User: The target is a DUF664 domain-containing protein from Acidobacteriota.

Target sequence: MASLLATLRGLLAYTIWADREILQALAEVPEADLTRDTGTAFGSVLGTMAHILGSEQLWLSRFLGVPLQDLPSLHHFPSYDLLRSSYEDFWPQLEFYLASLTEEQAGSEFSWTTLAGEARRAPFRQVLVHFANHATYHRGQVASQLRQLGRRPPETDLVNWRGDL

Starting minibinder: MEELKELIREELRKQRNEERFLVVVVAPSSDGSEPRRVIILGKREDDKLRVSSVGGFGPLSPEEKEEIKRVVREVLEELNR

Predicted structure:
Amino acid sequence: MASLLATLRGLLAYTIWADREILQALAEVPEADLTRDTGTAFGSVLGTMAHILGSEQLWLSRFLGVPLQDLPSLHHFPSYDLLRSSYEDFWPQLEFYLASLTEEQAGSEFSWTTLAGEARRAPFRQVLVHFANHATYHRGQVASQLRQLGRRPPETDLVNWRGDL
Amino acid sequence: MEELKELIREELRKQRNEERFLVVVVAPSSDGSEPRRVIILGKREDDKLRVSSVGGFGPLSPEEKEEIKRVVREVLEELNR
């Protein structure tokens, strides 16, 4: 029977795989289409993927005790190549952190300060699930944006991932 | 950059007994924006420190990344002697 920690690591491994699948598909899309404003909250496909990464970097910065003061966004990753390389730098950092977690940490509370300066706390398992769920939410937006551009999005639903939870 | 090198040296020296490590160095941005958080992943192999990746939160330009890598190499040469 998988432990809490093993399940959380699996979910985070899934979200890494799914984002990687999206980025691989985006390599075939002309940059002009990746940056086209589709009228959504983050503008373009690239903008939405940059928001996913920025949110993940913000969370990891909190986990590492060096919280960011602003949310990274498309401004920080203004091209596909830079965004892709930034994801590729990020993934080993996240994987190292997850490998270092203990069952006790995973089962405890996590405290942080929001960007607005508010103190918050929650079960750490919920924060880690949110991390993956947030990416899934926005990947749904990316799939819709890709269809608006006449492209078939990769199949990143959890059931298509061959790893274990 | 001399300040960044010293910070990197200090943090990597702490890792000499670790098989694998993740080090975070917080460095002032050259343009006065939010400080950069440089992440160094590495391991000890054959009694030497080796770095497997250098990255950060937010983008590093290719030039910044190569400069930081050069600094890391210099520090490793010192510590591995």

Model: All structures here are modelled, and every effect on binding is a prediction drawn from them, not a measurement.

User: What do the binder edits E34->A and L41->F do?

Model: Predicted affinity decreases sharply. Alanine gives up the binder loop's hydrogen bond to the backbone of target Q69. On strand 2, F41 still meets target Q93 and F96 but trades P92 for L64. Binder L22 loses target Q93 and F96, suggesting that the ring crowds it.

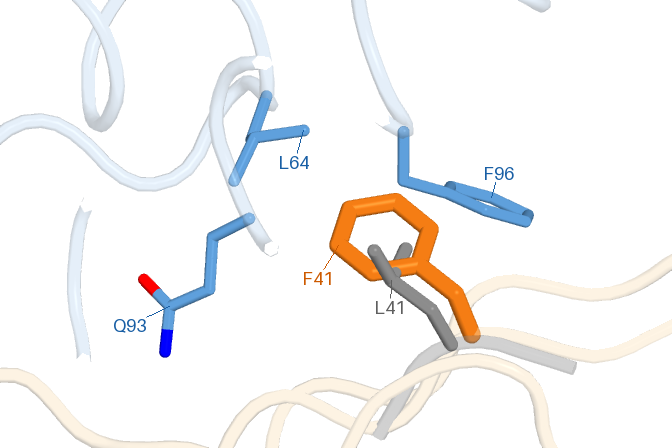
L41->F near target L64, Q93 and F96, with the old binder overlaid on the new pose (old side chain gray, new orange, target residues blue). The close-ups each come from a single predicted structure, whose polar contacts are dashed; the description keeps to bonds found in a majority of the models.

User: What about V24->N with E34->L?

Model: This candidate comes out far behind the starting parent in the prediction. Residue 24, on strand 1, loses target L64, and its polar amide probably suits target V66 poorly. L34 exchanges the hydrogen bond to target Q69 for contact with D70, P72 and H76.

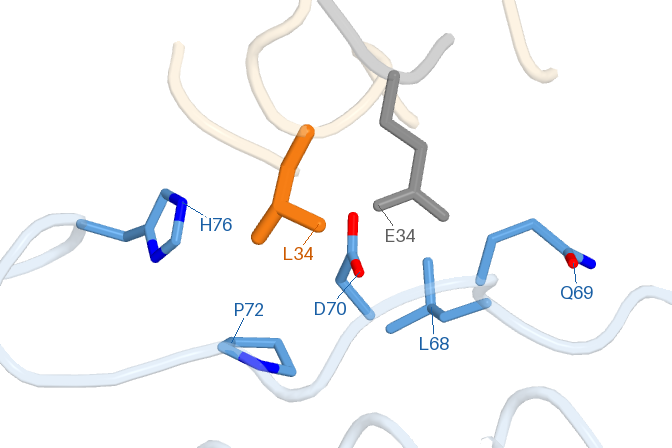
E34->L with target L68, Q69, D70, P72 and H76.

User: And V54->R with G55->L, on strand 3?

Model: They are expected to hurt badly. R54 only grazes target D89, as valine does. L55 settles against that aspartate, while binder K65 loses its salt bridge to it. Leaving a carboxylate beside a greasy group without its charged partner is plausibly costly.

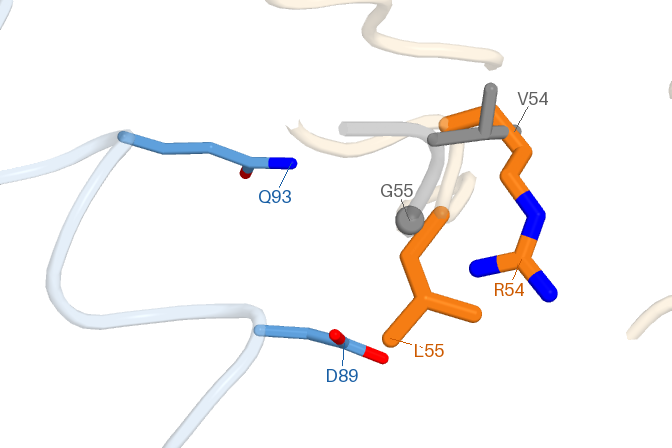
G55->L and V54->R near target D89 and Q93.

User: How do L22->D and P59->E fare?

Model: The pair is far inferior by the score. On strand 1, D22 loses target L64 and Q93 and holds a charge against F96, probably a poor match. Loop residue E59 gives up proline's contacts with target H76, F77 and L82.

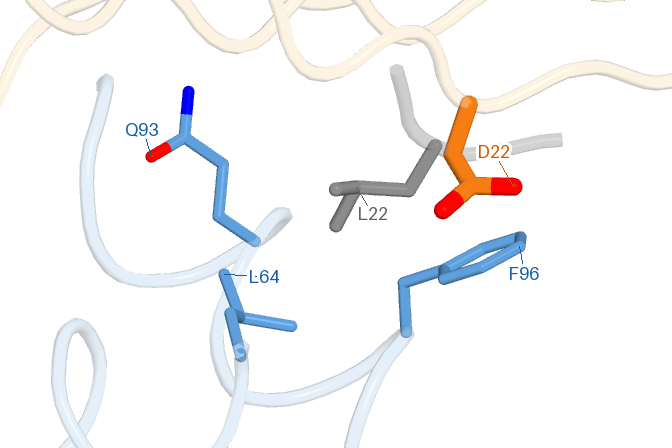
L22->D beside target L64, Q93 and F96.

User: What happens with F21->Y and L41->Y?

Model: They are predicted to be severely damaging. In the parent, F21 brushes target F96 and L41 rests against target P92, Q93 and F96. The candidate cannot be placed reliably on the target, so its contacts offer no explanation.

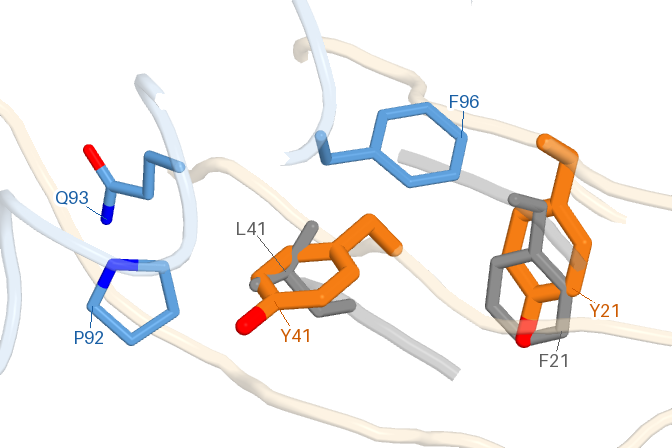
L41->Y and F21->Y with target P92, Q93 and F96.

User: And E34->F with R37->F?

Model: Predicted affinity decreases greatly, and no dependable binding arrangement emerges. The parent's E34 hydrogen-bonds to the target backbone at Q69, and its R37, on strand 2, does so at V66 and P67. Phenylalanine side chains cannot make these bonds, which may contribute.

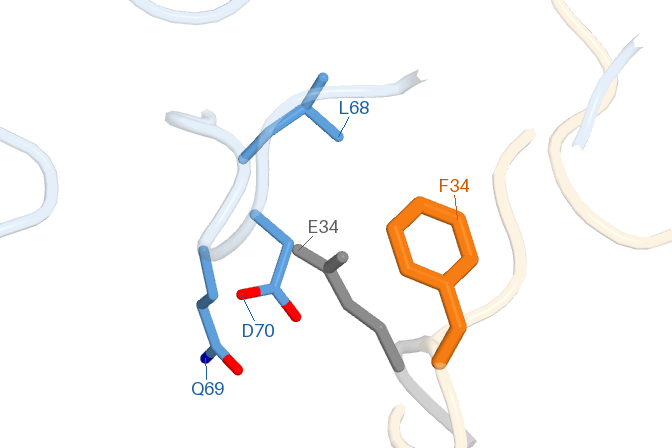
E34->F, overlaid on the parent's pose, near target L68, Q69 and D70.

User: What about R20->K with S53->H?

Model: This candidate is superior by the score and becomes the parent. K20 keeps arginine's contact with target F96. On strand 3, where serine has no lasting contact, H53 lies against target D89, P92 and Q93, hydrogen-bonding to Q93 and the D89 backbone. Binder G56 adds a backbone bond to target Q93. Histidine's longer, polar side chain is the likelier cause, though neither edit is tested alone.

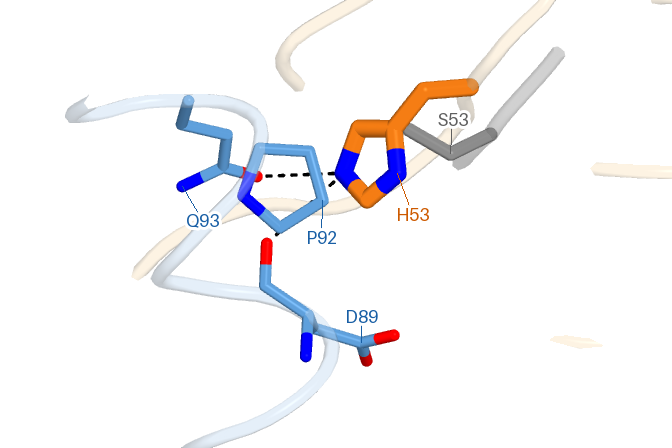
S53->H beside target D89, P92 and Q93.

User: How do L41->V and K65->L compare with that parent?

Model: They come out far behind in the prediction. The shorter V41 keeps target F96 but loses P92. On helix 2, the uncharged L65 forfeits the salt bridge to target D89. Either loss could matter.

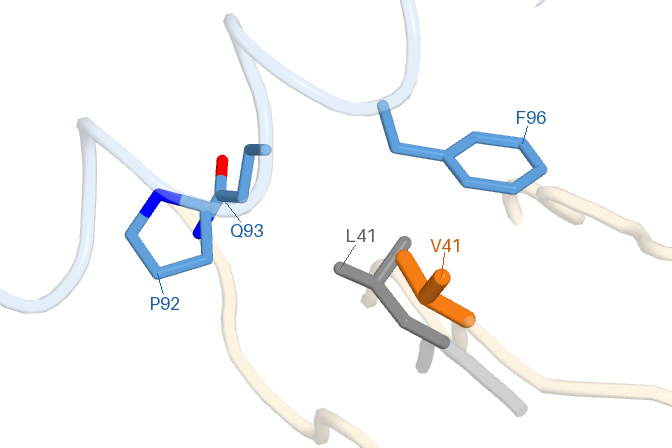
L41->V with target P92, Q93 and F96.

User: And R37->I with K65->R?

Model: These are predicted to be tolerated, with no real gain, so the parent stays. R65 preserves the salt bridge to target D89. I37 still touches target V66 but loses arginine's hydrogen bonds, suggesting that they are dispensable here.

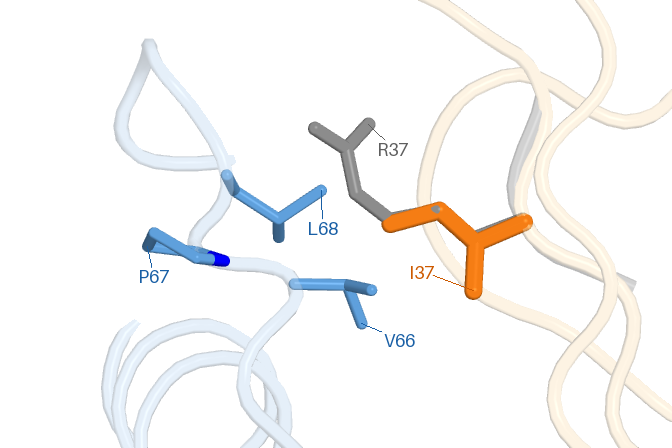
R37->I near target V66, P67 and L68.

User: What do K20->S and R37->K do?

Model: Predicted affinity is about unchanged, and neither is kept. S20 still meets target F96. K37 retains the bonds to the target backbone at V66 and P67, though it loses contact with L68.

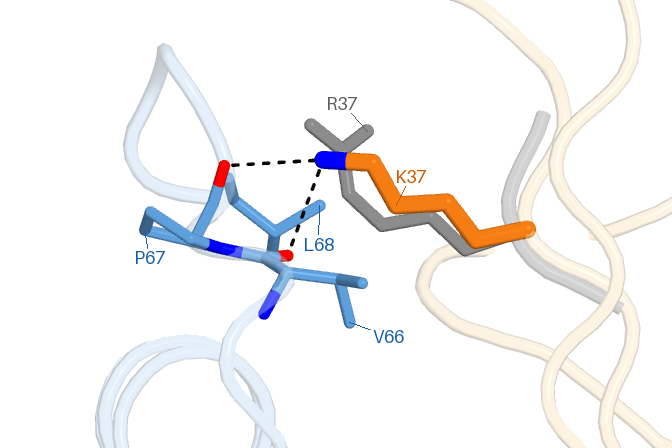
R37->K beside target V66, P67 and L68.

User: What if R37->K comes with G58->N?

Model: That candidate is inferior by the score. K37 behaves as before, while loop residue 58 goes from skimming target L68 to skimming P72 and H76. Since K37 appears tolerated in the previous candidate, suspicion falls on asparagine, but the contacts give no clear reason.

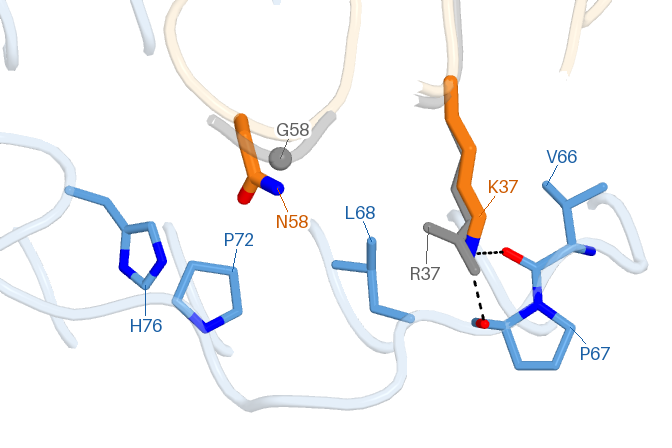
R37->K and G58->N with target V66, P67, L68, P72 and H76.

User: How about V26->L with P59->G?

Model: Predicted affinity increases, making this the new parent. On strand 1, L26 touches target V66 just as valine does. P59 has no stable contact in the outgoing parent, and G59 only brushes target Q57, H76, F77 and S86. Binder G58 gains a backbone hydrogen bond to target Q57, so a more flexible loop may help, although leucine could also contribute.

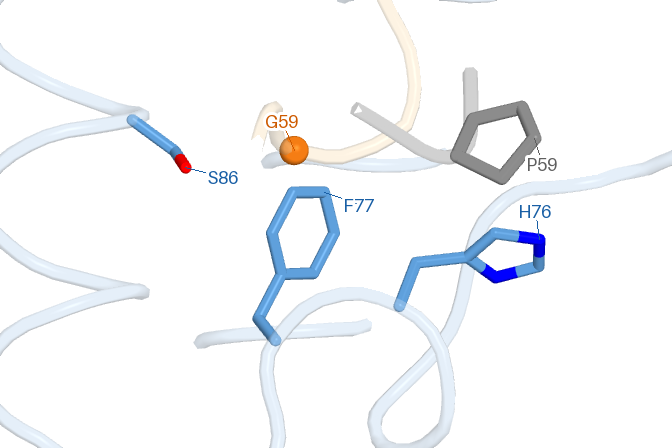
P59->G near target H76, F77 and S86, with the old binder overlaid on the new pose.

User: And G58->A with G59->Q?

Model: They come out about level in the prediction, and the parent stands. A58 keeps the backbone bond to target Q57 and adds contact with P72, H76 and F77, while Q59 grazes target L68. The extra contacts bring no evident net benefit.

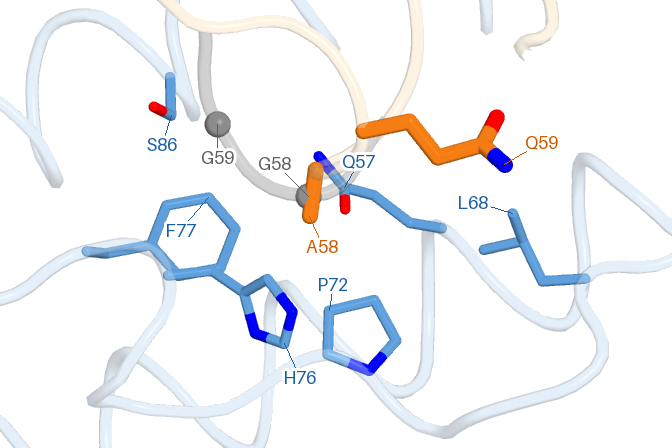
G58->A and G59->Q with target Q57, L68, P72, H76, F77 and S86.

User: What happens with L22->M and L41->A?

Model: They are expected to hurt a great deal. M22 keeps target L64 and F96 and adds Y97. A41, like valine, loses target P92, which suggests that a small side chain underfills this spot, though methionine may share the blame.

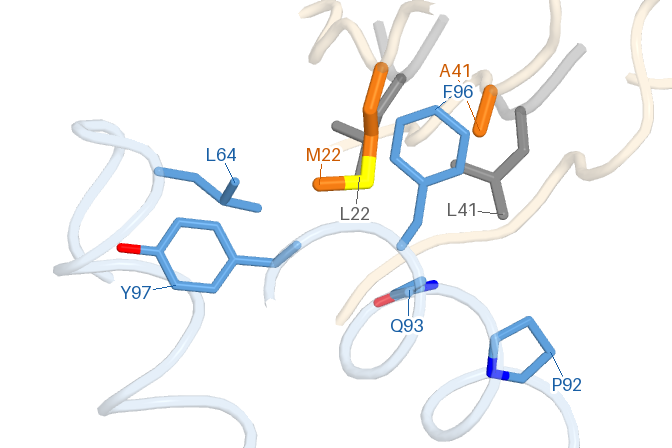
L22->M and L41->A near target L64, P92, Q93, F96 and Y97.

User: How do F21->L and F57->M fare?

Model: Predicted affinity decreases. Residue 21 remains at the fringe of target F96. In the binder loop, M57 holds target L60 and S61 but loses Q57 and L68, so the slender chain may fit less snugly. Binder K20 also loses target F96.

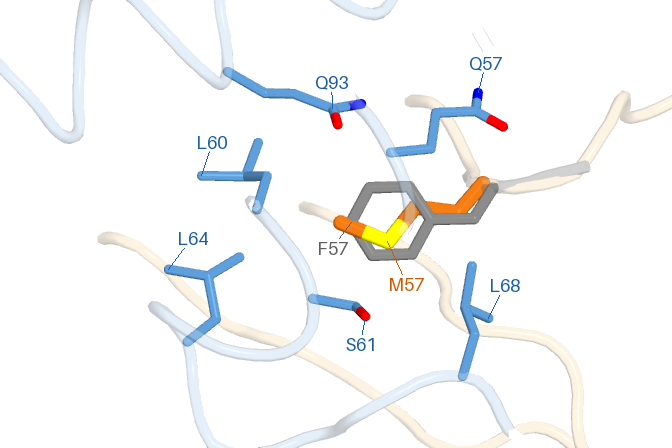
F57->M among target Q57, L60, S61, L64, L68 and Q93.

User: And E34->Q with L41->F?

Model: This candidate is far inferior by the score. Q34 keeps the bond to target Q69 and removes a like charge near D70, which looks harmless. F41 touches target Q93 as well as P92 and F96, but binder H53 loses its bond to the target D89 backbone. The ring may again disturb a neighbour, although both F41 candidates also alter E34.

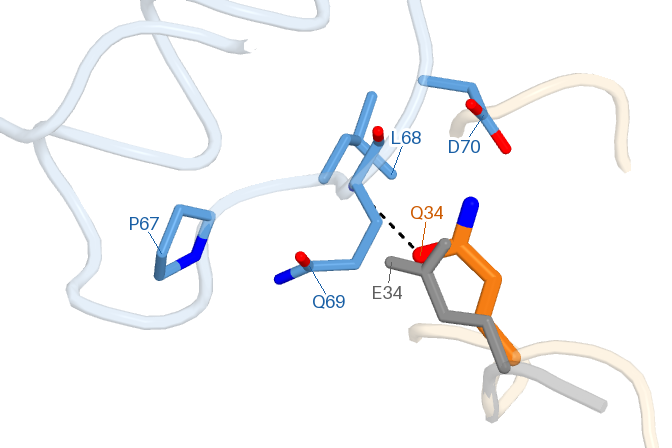
E34->Q beside target P67, L68, Q69 and D70.

User: What about F57->L with P62->F?

Model: The pair comes out ahead in the prediction and is carried forward. L57 retains target Q57, L60 and S61, exchanging L68 for F90. On helix 2, where proline makes no steady contact, F62 lies against target D81, L82 and S85. Binder K65 adds hydrogen bonds to target S85 and S86. Leucine's fit, the surface covered by the new ring, or both may explain the gain.

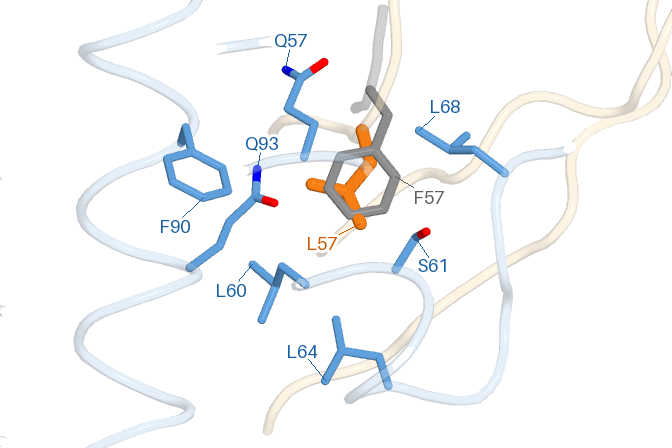
F57->L among target Q57, L60, S61, L64, L68, F90 and Q93.

User: Which design is best overall?

Model: That last candidate, which is far superior to the start by the score and has a confidently modelled interface. It carries R20->K, V26->L, S53->H, F57->L, P59->G and P62->F.

Final sequence: MEELKELIREELRKQRNEEKFLVVVLAPSSDGSEPRRVIILGKREDDKLRVSHVGGLGGLSFEEKEEIKRVVREVLEELNR

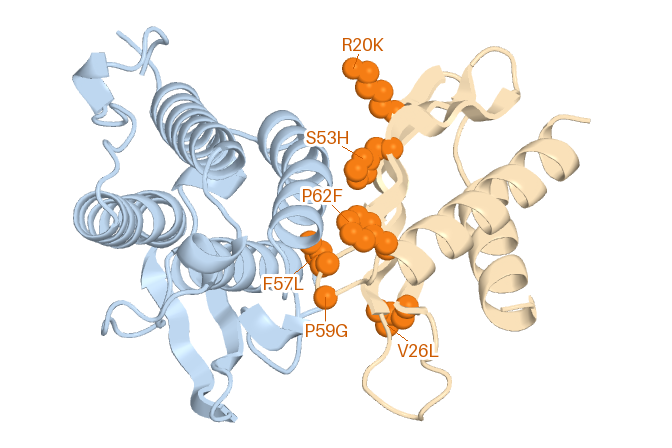
The final complex, with the target pale blue, the binder pale orange and side chains that differ from the start as orange spheres.

User: What does this target want from a binder?

Model: The predictions favor aliphatic side chains at binder positions 22, 24, 26 and 41, covering target L64, V66, P92 and F96. They also favor polar partners for target D89 and Q93: histidine at binder 53 and a positive charge at 65. Leucine at binder 57, a small residue at 58 and an aromatic ring at 62 extend the favored surface, while 20 and 37 accept some variety.

They disfavor larger or smaller replacements for binder L41, polar residues at 22 or 24, and losing the salt bridge to target D89. Every candidate replacing binder E34 also falls far behind, though its partner edit may be responsible. Because all edits come in pairs, each single-position preference remains an inference.